Client: My target is the bacterial glutathione S-transferase GST-6.0: MSITLHHVPFSRSFRVLWLLEELGLSAQIVMHSIRAGTMRQPDMRALSPAGRVPALEIDGMCLFESGAIVEYLAETHPEAGLAALPGTPDRARYLQMVHFAETQASLLEQLNMSHVFLRDPAQASPTVIKLTTMRLHATLGALESLLGDQEFLLAQGFSAADIMMGFNLFAAPYYVDLAEFPKLCAYRDRIAARPAYVAARAKDGEQEFYTQDFYPVPEGA

The starting nanobody is: QVQLQESGGGLVQAGGSLRLSCAASGRIRSIYAFGWYRQAPGKEREFVATIAVSGITYYADSVKGRFTISRDNAKNTVYLQMNSLKPEDTAVYYCAATLNFHVLTGTRESDYKYWGQGTQVTVSS

The predicted pose of the binder on its target:
């Protein structure tokens, strides 16, 4: 079986990179650069019509959307126990957490656009940054409550839902002080200590866009 | 930005104990991880211990079971309790801190942006 992952360091494609490690699957990793515009190339557009990562070439097809890829791989490798299959007690929560993770990641992407990707930072809207940051903060509070005293998001244990959300907890500290959420801090450290996560981080590559450890809401917003 | 101030160093006989403290100041955002490093004369600086905001710790093999790292998040202060001290523990001890949640374990020198001035620990035989 030949697997190729199209990847940008520090992006949502890390979810797939990490999942491949959890599954023990070998893949070719094609590195892309936002700065160099490699995702706009015609051969990439043929694989990912919107020119975005992740894109996964597998079994003669190409999949995009990190959530779809994560669910597909987890369900087609059921021996790893990372999916909550239909009819199981955790199924509804699994679906909720996978989709909630994407809702939250969209807020993170909006903050990336405002703080990191604008050629002229003065073009950012302080009001939109404030509102988006408040919404991200609210989703972290909700996640803290939903996790509660559990080790992982599902009662069954570690799952693809944690892979989806784990990337968000990797990215969120750029915009929100995660120490406000002690259970999320412990959770983030717990998932980051997993051997597969460590292996994936070693393969992630050098990021090209963050220039600060933290991006605060602008004064006066 | 972040300023780190170590205290608690000194001279102690082999088998004795010392407790180092390091207070962080100059910022509001929480410190993800504190680390302790040490440098003996003529040697490269080496990792001693690290503690994340969650309380997860890592230790160098040479100090496991003898040293304990702890932190007080409300005070932005990290401590290193050093027991059963040996002459080989003689070094300048440095406090380090990072705000970066992307470090893997906090055991590499390059993981840390902020460093204290160091405090001398001397263990006599």
């Amino acid at each position: 079986m030949s697997i190729t992952l199209h990847h940008v360091p520090f992006s949502r494609s890390f979810r797939v990179l990490w999942l491949l490690e959890e599954l023990g699957l070998s893949a070719q990793i094609v590195m892309h650069s936002i700065r160099a515009g490699t995702m706009r190339q015609p051969d990439m557009r043929a694989l990912s019509p919107a020119g975005r990562v992740p894109a996964l070439e597998i079994d003669g097809m190409c999949l995009f959307e990190s959530g779809a890829i994560v669910e597909y791989l987890a369900e087609t490798h059921p021996e790893a126990g990372l999916a909550a299959l239909p009819g199981t007690p955790d199924r509804a929560r699994y679906l909720q957490m996978v989709h909630f993770a994407e809702t939250q990641a969209s807020l993170l992407e909006q903050l990336n656009m405002s703080h990191v990707f604008l050629r002229d930072p003065a073009q950012a809207s302080p009001t939109v940054i404030k509102l988006t940051t408040m919404r991200l903060h609210a989703t972290l509070g909700a996640l803290e409550s939903l996790l509660g005293d559990q080790e992982f998001l599902l009662a069954q244990g570690f799952s693809a839902a944690d892979i989806m959300m784990g990337f968000n907890l990797f990215a969120a500290p750029y915009y929100v002080d995660l120490a406000e959420f002690p259970k999320l801090c412990a959770y983030r450290d717990r998932i980051a200590a997993r051997p597969a996560y460590v292996a994936a981080r070693a393969k992630d590559g050098e990021q090209e866009f963050y220039t600060q450890d933290f991006y605060p809401v602008p004064e006066g917003a | 930005q972040v300023q780190l101030q170590e205290s608690g160093g000194g001279l102690v006989q082999a088998g004795g104990s010392l407790r180092l403290s390091c207070a962080a100041s100059g910022r509001i955002r929480s410190i993800y991880a504190f680390g302790w490093y040490r440098q003996a004369p003529g040697k490269e600086r080496e990792f001693v211990a690290t503690i994340a905001v969650s309380g997860i710790t890592y230790y160098a093999d040479s100090v496991k079971g003898r040293f304990t790292i702890s932190r007080d998040n409300a005070k932005n202060t990290v401590y290193l309790q050093m027991n059963s001290l040996k002459p080989e523990d003689t070094a300048v001890y440095y406090c380090a801190a990072t705000l970066n949640f992307h470090v893997l374990t906090g055991t590499r020198e390059s993981d840390y942006k902020y460093w204290g001035q160091g405090t001398q620990v001397t263990v006599s035989s």

Where do they meet?

Consultant: On a mostly helical patch of the target. With residues numbered sequentially along each chain, the binder's CDR1 meets target Asp177, Asp189 and Phe214, and CDR2 lies over Cys185, Ala186 and Asp189. CDR3 covers a largely nonpolar surface including Phe170, Pro173, Tyr174 and Leu178, and also reaches Arg188 and Arg201. All structures and binding changes here are computed, with no measurement to confirm them.

Client: Binder Ser30 in CDR1 hydrogen-bonds to target Asp177 through both backbone and side chain. What does Ser30Met do?

Consultant: Predicted binding is reduced, and the starting design remains the current lead. The mutant has no reliable pose from which to read contacts, but methionine lacks serine's hydroxyl and probably suits the aspartate less well.

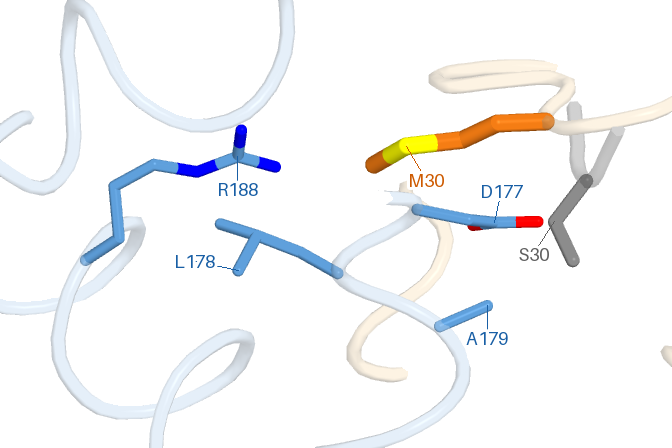
Ser30Met near target Asp177, Leu178, Ala179 and Arg188, with the old side chain gray, the new one orange and target residues blue. The close-ups each come from a single predicted structure, whose polar contacts are dashed; the discussion ignores those that don't recur across predictions.

Client: In CDR3, Phe101 rests against target Pro173, Leu178 and Cys185, and its backbone bonds to Arg188. How about Phe101Arg?

Consultant: That substitution reduces predicted binding and leaves the pose uncertain. A flexible, charged side chain is presumably a poor replacement for a ring on this nonpolar patch, especially near target Arg188.

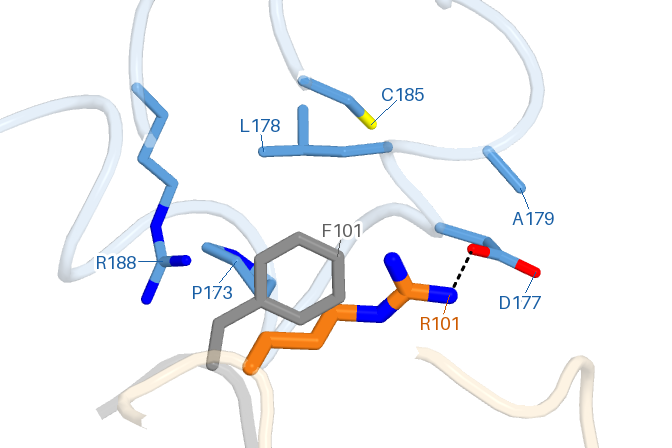
Phe101Arg with target Pro173, Leu178, Cys185 and Arg188.

Client: Ser54 in CDR2 touches target Cys185, Ala186 and Asp189, hydrogen-bonding to the aspartate. What happens with Ser54Arg?

Consultant: Binding is predicted to be reduced, and the mutant cannot be placed with confidence. Arginine can pair with aspartate in principle, but it may be too large for a spot where serine sits so close to the helix.

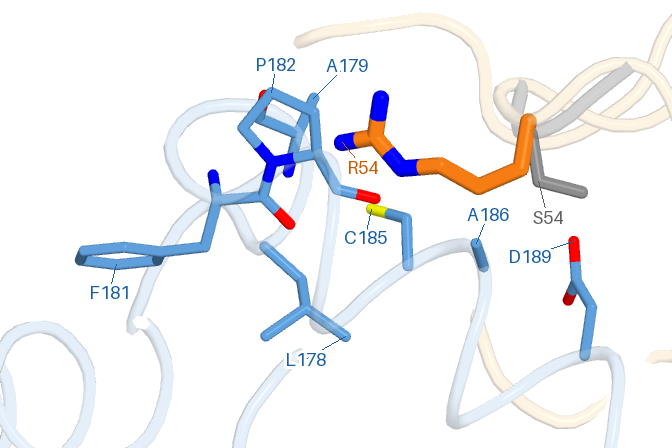
Ser54Arg laid onto the earlier design's pose, beside target Cys185, Ala186 and Asp189.

Client: And Arg29Tyr? That CDR1 arginine lies against target Asp177 and Phe214.

Consultant: Predicted binding is reduced, with no dependable pose. Tyrosine could offer Phe214 an aromatic partner, but it removes a positive charge near Asp177, which may matter more.

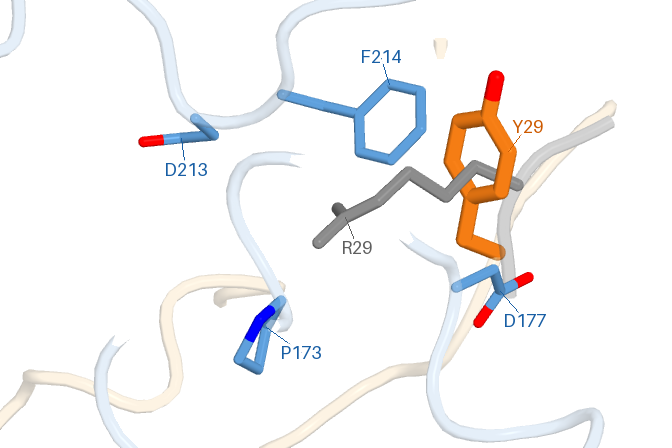
Arg29Tyr with target Pro173, Asp177, Asp213 and Phe214.

Client: What about Phe101Asp, replacing the ring that meets target Pro173, Leu178 and Cys185?

Consultant: The mutant shows reduced predicted binding, so the starting design is still the current lead. Its placement is unresolved. A short carboxylate would probably cover little of the patch, and stripping water from it is costly.

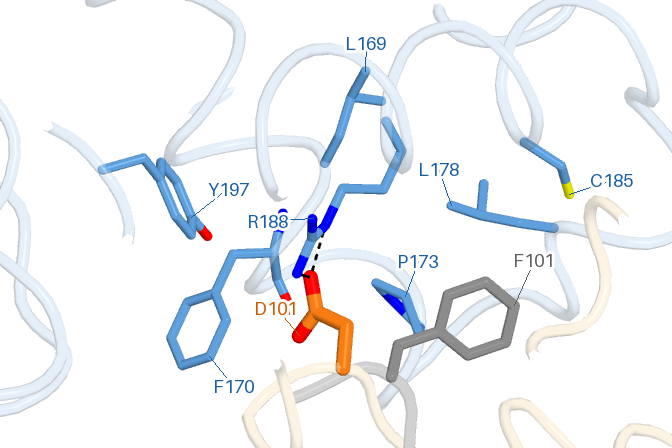
Phe101Asp among target Phe170, Pro173, Leu178, Cys185 and Arg188.

Client: And Phe101Trp, starting from those same contacts?

Consultant: Predicted binding is greatly improved, and this becomes the current lead. Trp101 keeps all three packing partners and the backbone bond, and adds packing against target Ala179 and Arg188. Elsewhere, binder Val53 loses touch with target Cys185, as does binder Ser54 with Ala186. The larger ring probably fills the patch well enough to outweigh those losses.

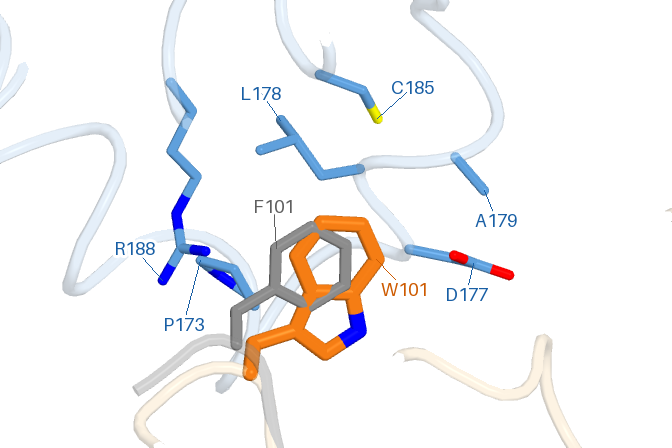
Phe101Trp with target Pro173, Leu178, Ala179, Cys185 and Arg188.

Client: In the current lead, neighboring Asn100 contacts target Asp213. How does Asn100Arg fare?

Consultant: It reduces predicted binding, so asparagine stays. Arg100 retains the contact and adds a salt bridge to Asp213, so the contacts do not explain the result. A new charge pair in a model need not be a net gain.

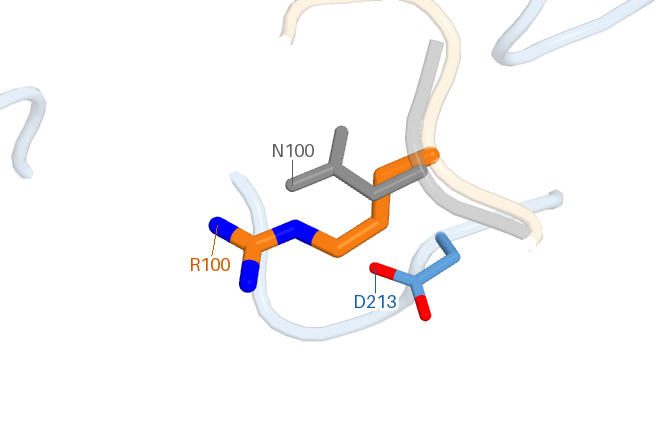
Asn100Arg beside target Asp213.

Client: Ile56 in CDR2 leans on target Asp189. What does Ile56Leu give?

Consultant: Improved predicted binding, so Leu56 joins Trp101 in the current lead. Leucine still leans on Asp189, and binder Val53 regains its contact with target Cys185. Moving the side-chain branch away from the backbone may let CDR2 settle more comfortably on the helix.

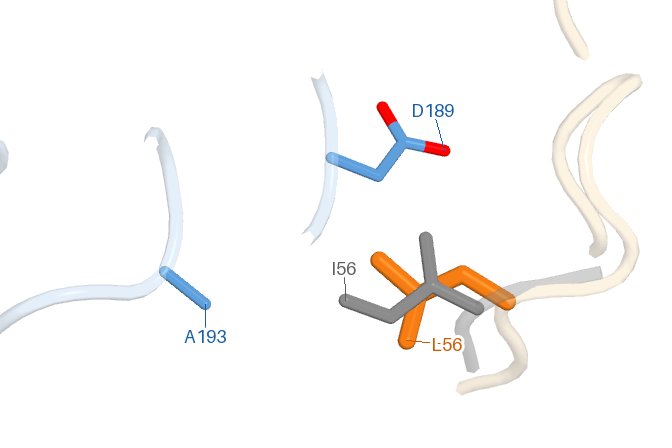
Ile56Leu with target Asp189 and Ala193.

Client: His102 in CDR3 sits against target Phe170 and Tyr174 and hydrogen-bonds to the Phe170 backbone. What about His102Gln?

Consultant: Predicted binding is improved, and the substitution is carried forward. Gln102 preserves those interactions, reaches target Phe10, and recovers a bond from its own backbone to Arg201 that the starting design also has. A flexible amide may satisfy the Phe170 backbone while fitting more easily among the aromatic rings.

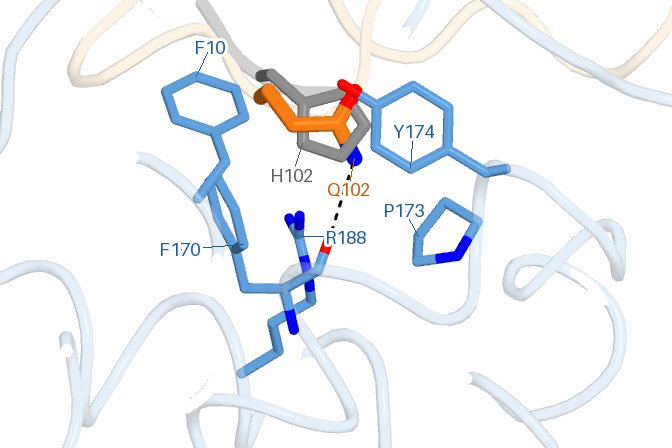
His102Gln among target Phe10, Phe170, Pro173 and Tyr174.

Client: Suppose that glutamine, with its three aromatic neighbors and two hydrogen bonds, is replaced through Gln102Val?

Consultant: Then predicted binding is sharply reduced, and Gln102 stays. Valine touches only target Phe10 and Arg201, giving up Phe170, Tyr174 and both bonds. Binder Trp101 also loses target Ala179, and new contacts from binder Leu99 and Lys113 to target Asp213 do not appear to compensate. Valine is likely too short, and its side chain cannot hydrogen-bond.

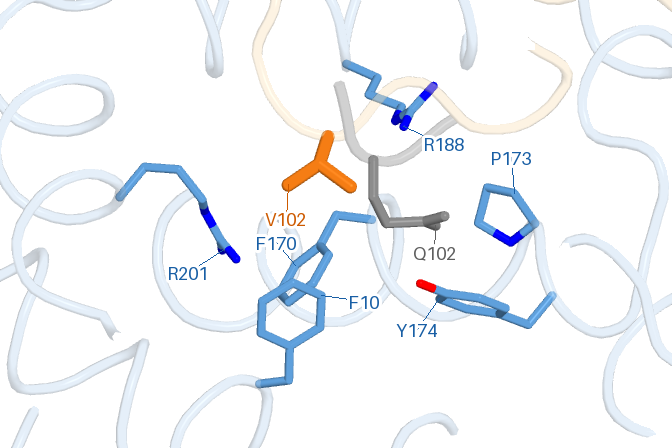
Gln102Val with target Phe10, Phe170, Tyr174 and Arg201.

Client: Binder Val103 only grazes target Arg201. What is the prediction for Val103His?

Consultant: A large reduction in predicted binding, so valine is kept. His103 meets target Phe10 and Arg201, but the nanobody shifts. Although binder Arg29, Tyr32 and Leu99 pick up contacts, Trp101 comes away from target Pro173, Leu178 and Ala179. Making room for histidine seems to unseat the tryptophan.

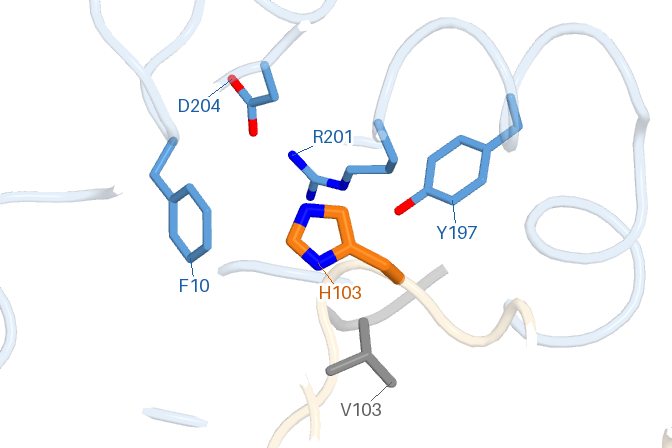
Val103His with the old binder laid onto the new pose, near target Phe10, Tyr197, Arg201 and Asp204.

Client: The current lead's Trp101 covers target Pro173, Leu178, Ala179, Cys185 and Arg188. How does Trp101Tyr compare?

Consultant: Predicted binding is essentially unchanged, and the current lead keeps tryptophan. Tyrosine packs against just Pro173 and Leu178, but retains the backbone bond to Arg188 and adds a hydrogen bond to the Ala179 backbone. Binder Tyr32 and Val103 also gain bonds to Arg188. These polar interactions may make up for the smaller ring.

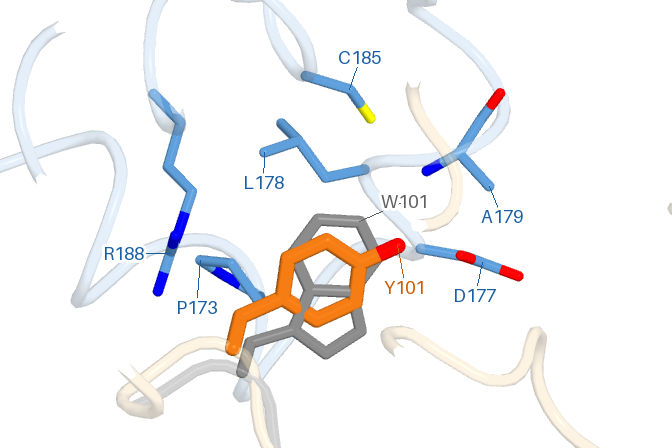
Trp101Tyr with target Pro173, Leu178, Ala179, Cys185 and Arg188.

Client: Ala52 in CDR2 makes only slight contact with target Asp189. What about Ala52Arg?

Consultant: It leaves predicted binding about the same and is not adopted. Arg52 lies against Asp189 and forms a salt bridge, but binder Tyr32 loses its hydrogen bond to that aspartate. Binder Val53 and Gln102 also part from target Cys185 and Phe10, respectively. The gains and losses plausibly cancel.

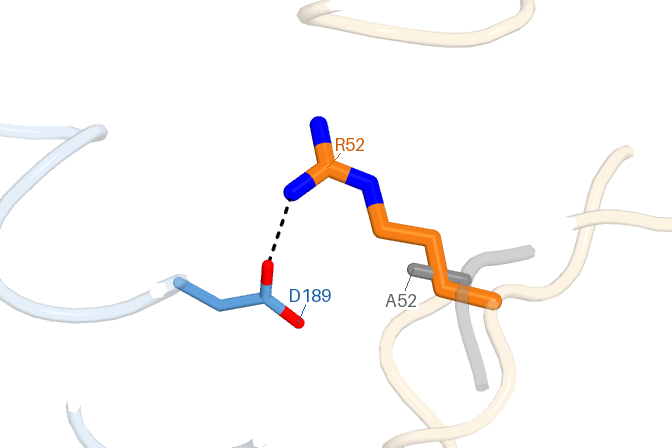
Ala52Arg beside target Asp189.

Client: Leu104 in CDR3 rests on target Tyr197 and Arg201. What does Leu104Ile do?

Consultant: There is no appreciable change in predicted binding, so leucine stays. Isoleucine holds on to Arg201 but loses Tyr197, which suggests that the tyrosine contact contributes little.

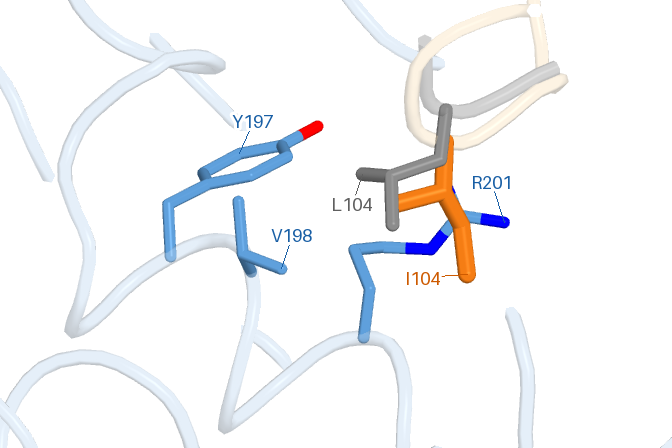
Leu104Ile with target Tyr197, Val198 and Arg201.

Client: And Leu104Asp, at the same leucine on target Tyr197 and Arg201?

Consultant: Predicted binding is again about unchanged, and the current lead stands. Asp104 loses Tyr197 but stays against Arg201 and forms a salt bridge with it. The position appears to tolerate quite different chemistry.

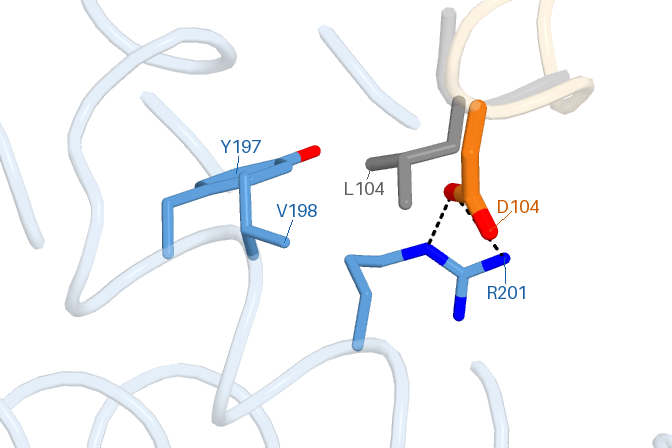
Leu104Asp with target Tyr197, Val198 and Arg201.

Client: Which design comes out best overall?

Consultant: Ile56Leu + Phe101Trp + His102Gln. Its predicted binding is greatly improved over the start, and its interface is modelled with confidence.

Its sequence is: QVQLQESGGGLVQAGGSLRLSCAASGRIRSIYAFGWYRQAPGKEREFVATIAVSGLTYYADSVKGRFTISRDNAKNTVYLQMNSLKPEDTAVYYCAATLNWQVLTGTRESDYKYWGQGTQVTVSS

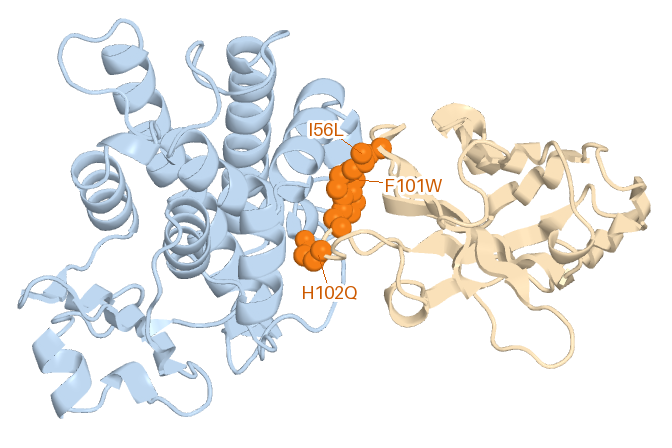
The whole final complex, with the target pale blue, the binder pale orange and the side chains of Ile56Leu + Phe101Trp + His102Gln as orange spheres.

Client: So what does this target want from a binder?

Consultant: The predictions favor an interface centered on binder positions 101 and 102. At 101 they favor a large aromatic over target Pro173 and Leu178: either tryptophan, with its broad surface, or tyrosine, with its extra hydrogen bond. At 102 they favor glutamine, which reaches the target's Phe170 backbone while lying among aromatic rings.

Around that center, they favor serines at binder 30 and 54, bonding to target Asp177 and Asp189, along with arginine over tyrosine at 29 and leucine over isoleucine at 56. Binder 104 accepts leucine, isoleucine or aspartate, and 52 accepts alanine or arginine.

They disfavor a charge of either sign at 101, valine at 102, long side chains in place of the two serines, and histidine at 103, where extra bulk appears to disturb the central packing. Adding a salt bridge is not enough in itself, since those modelled at binder 52, 100 and 104 bring no improvement in predicted binding.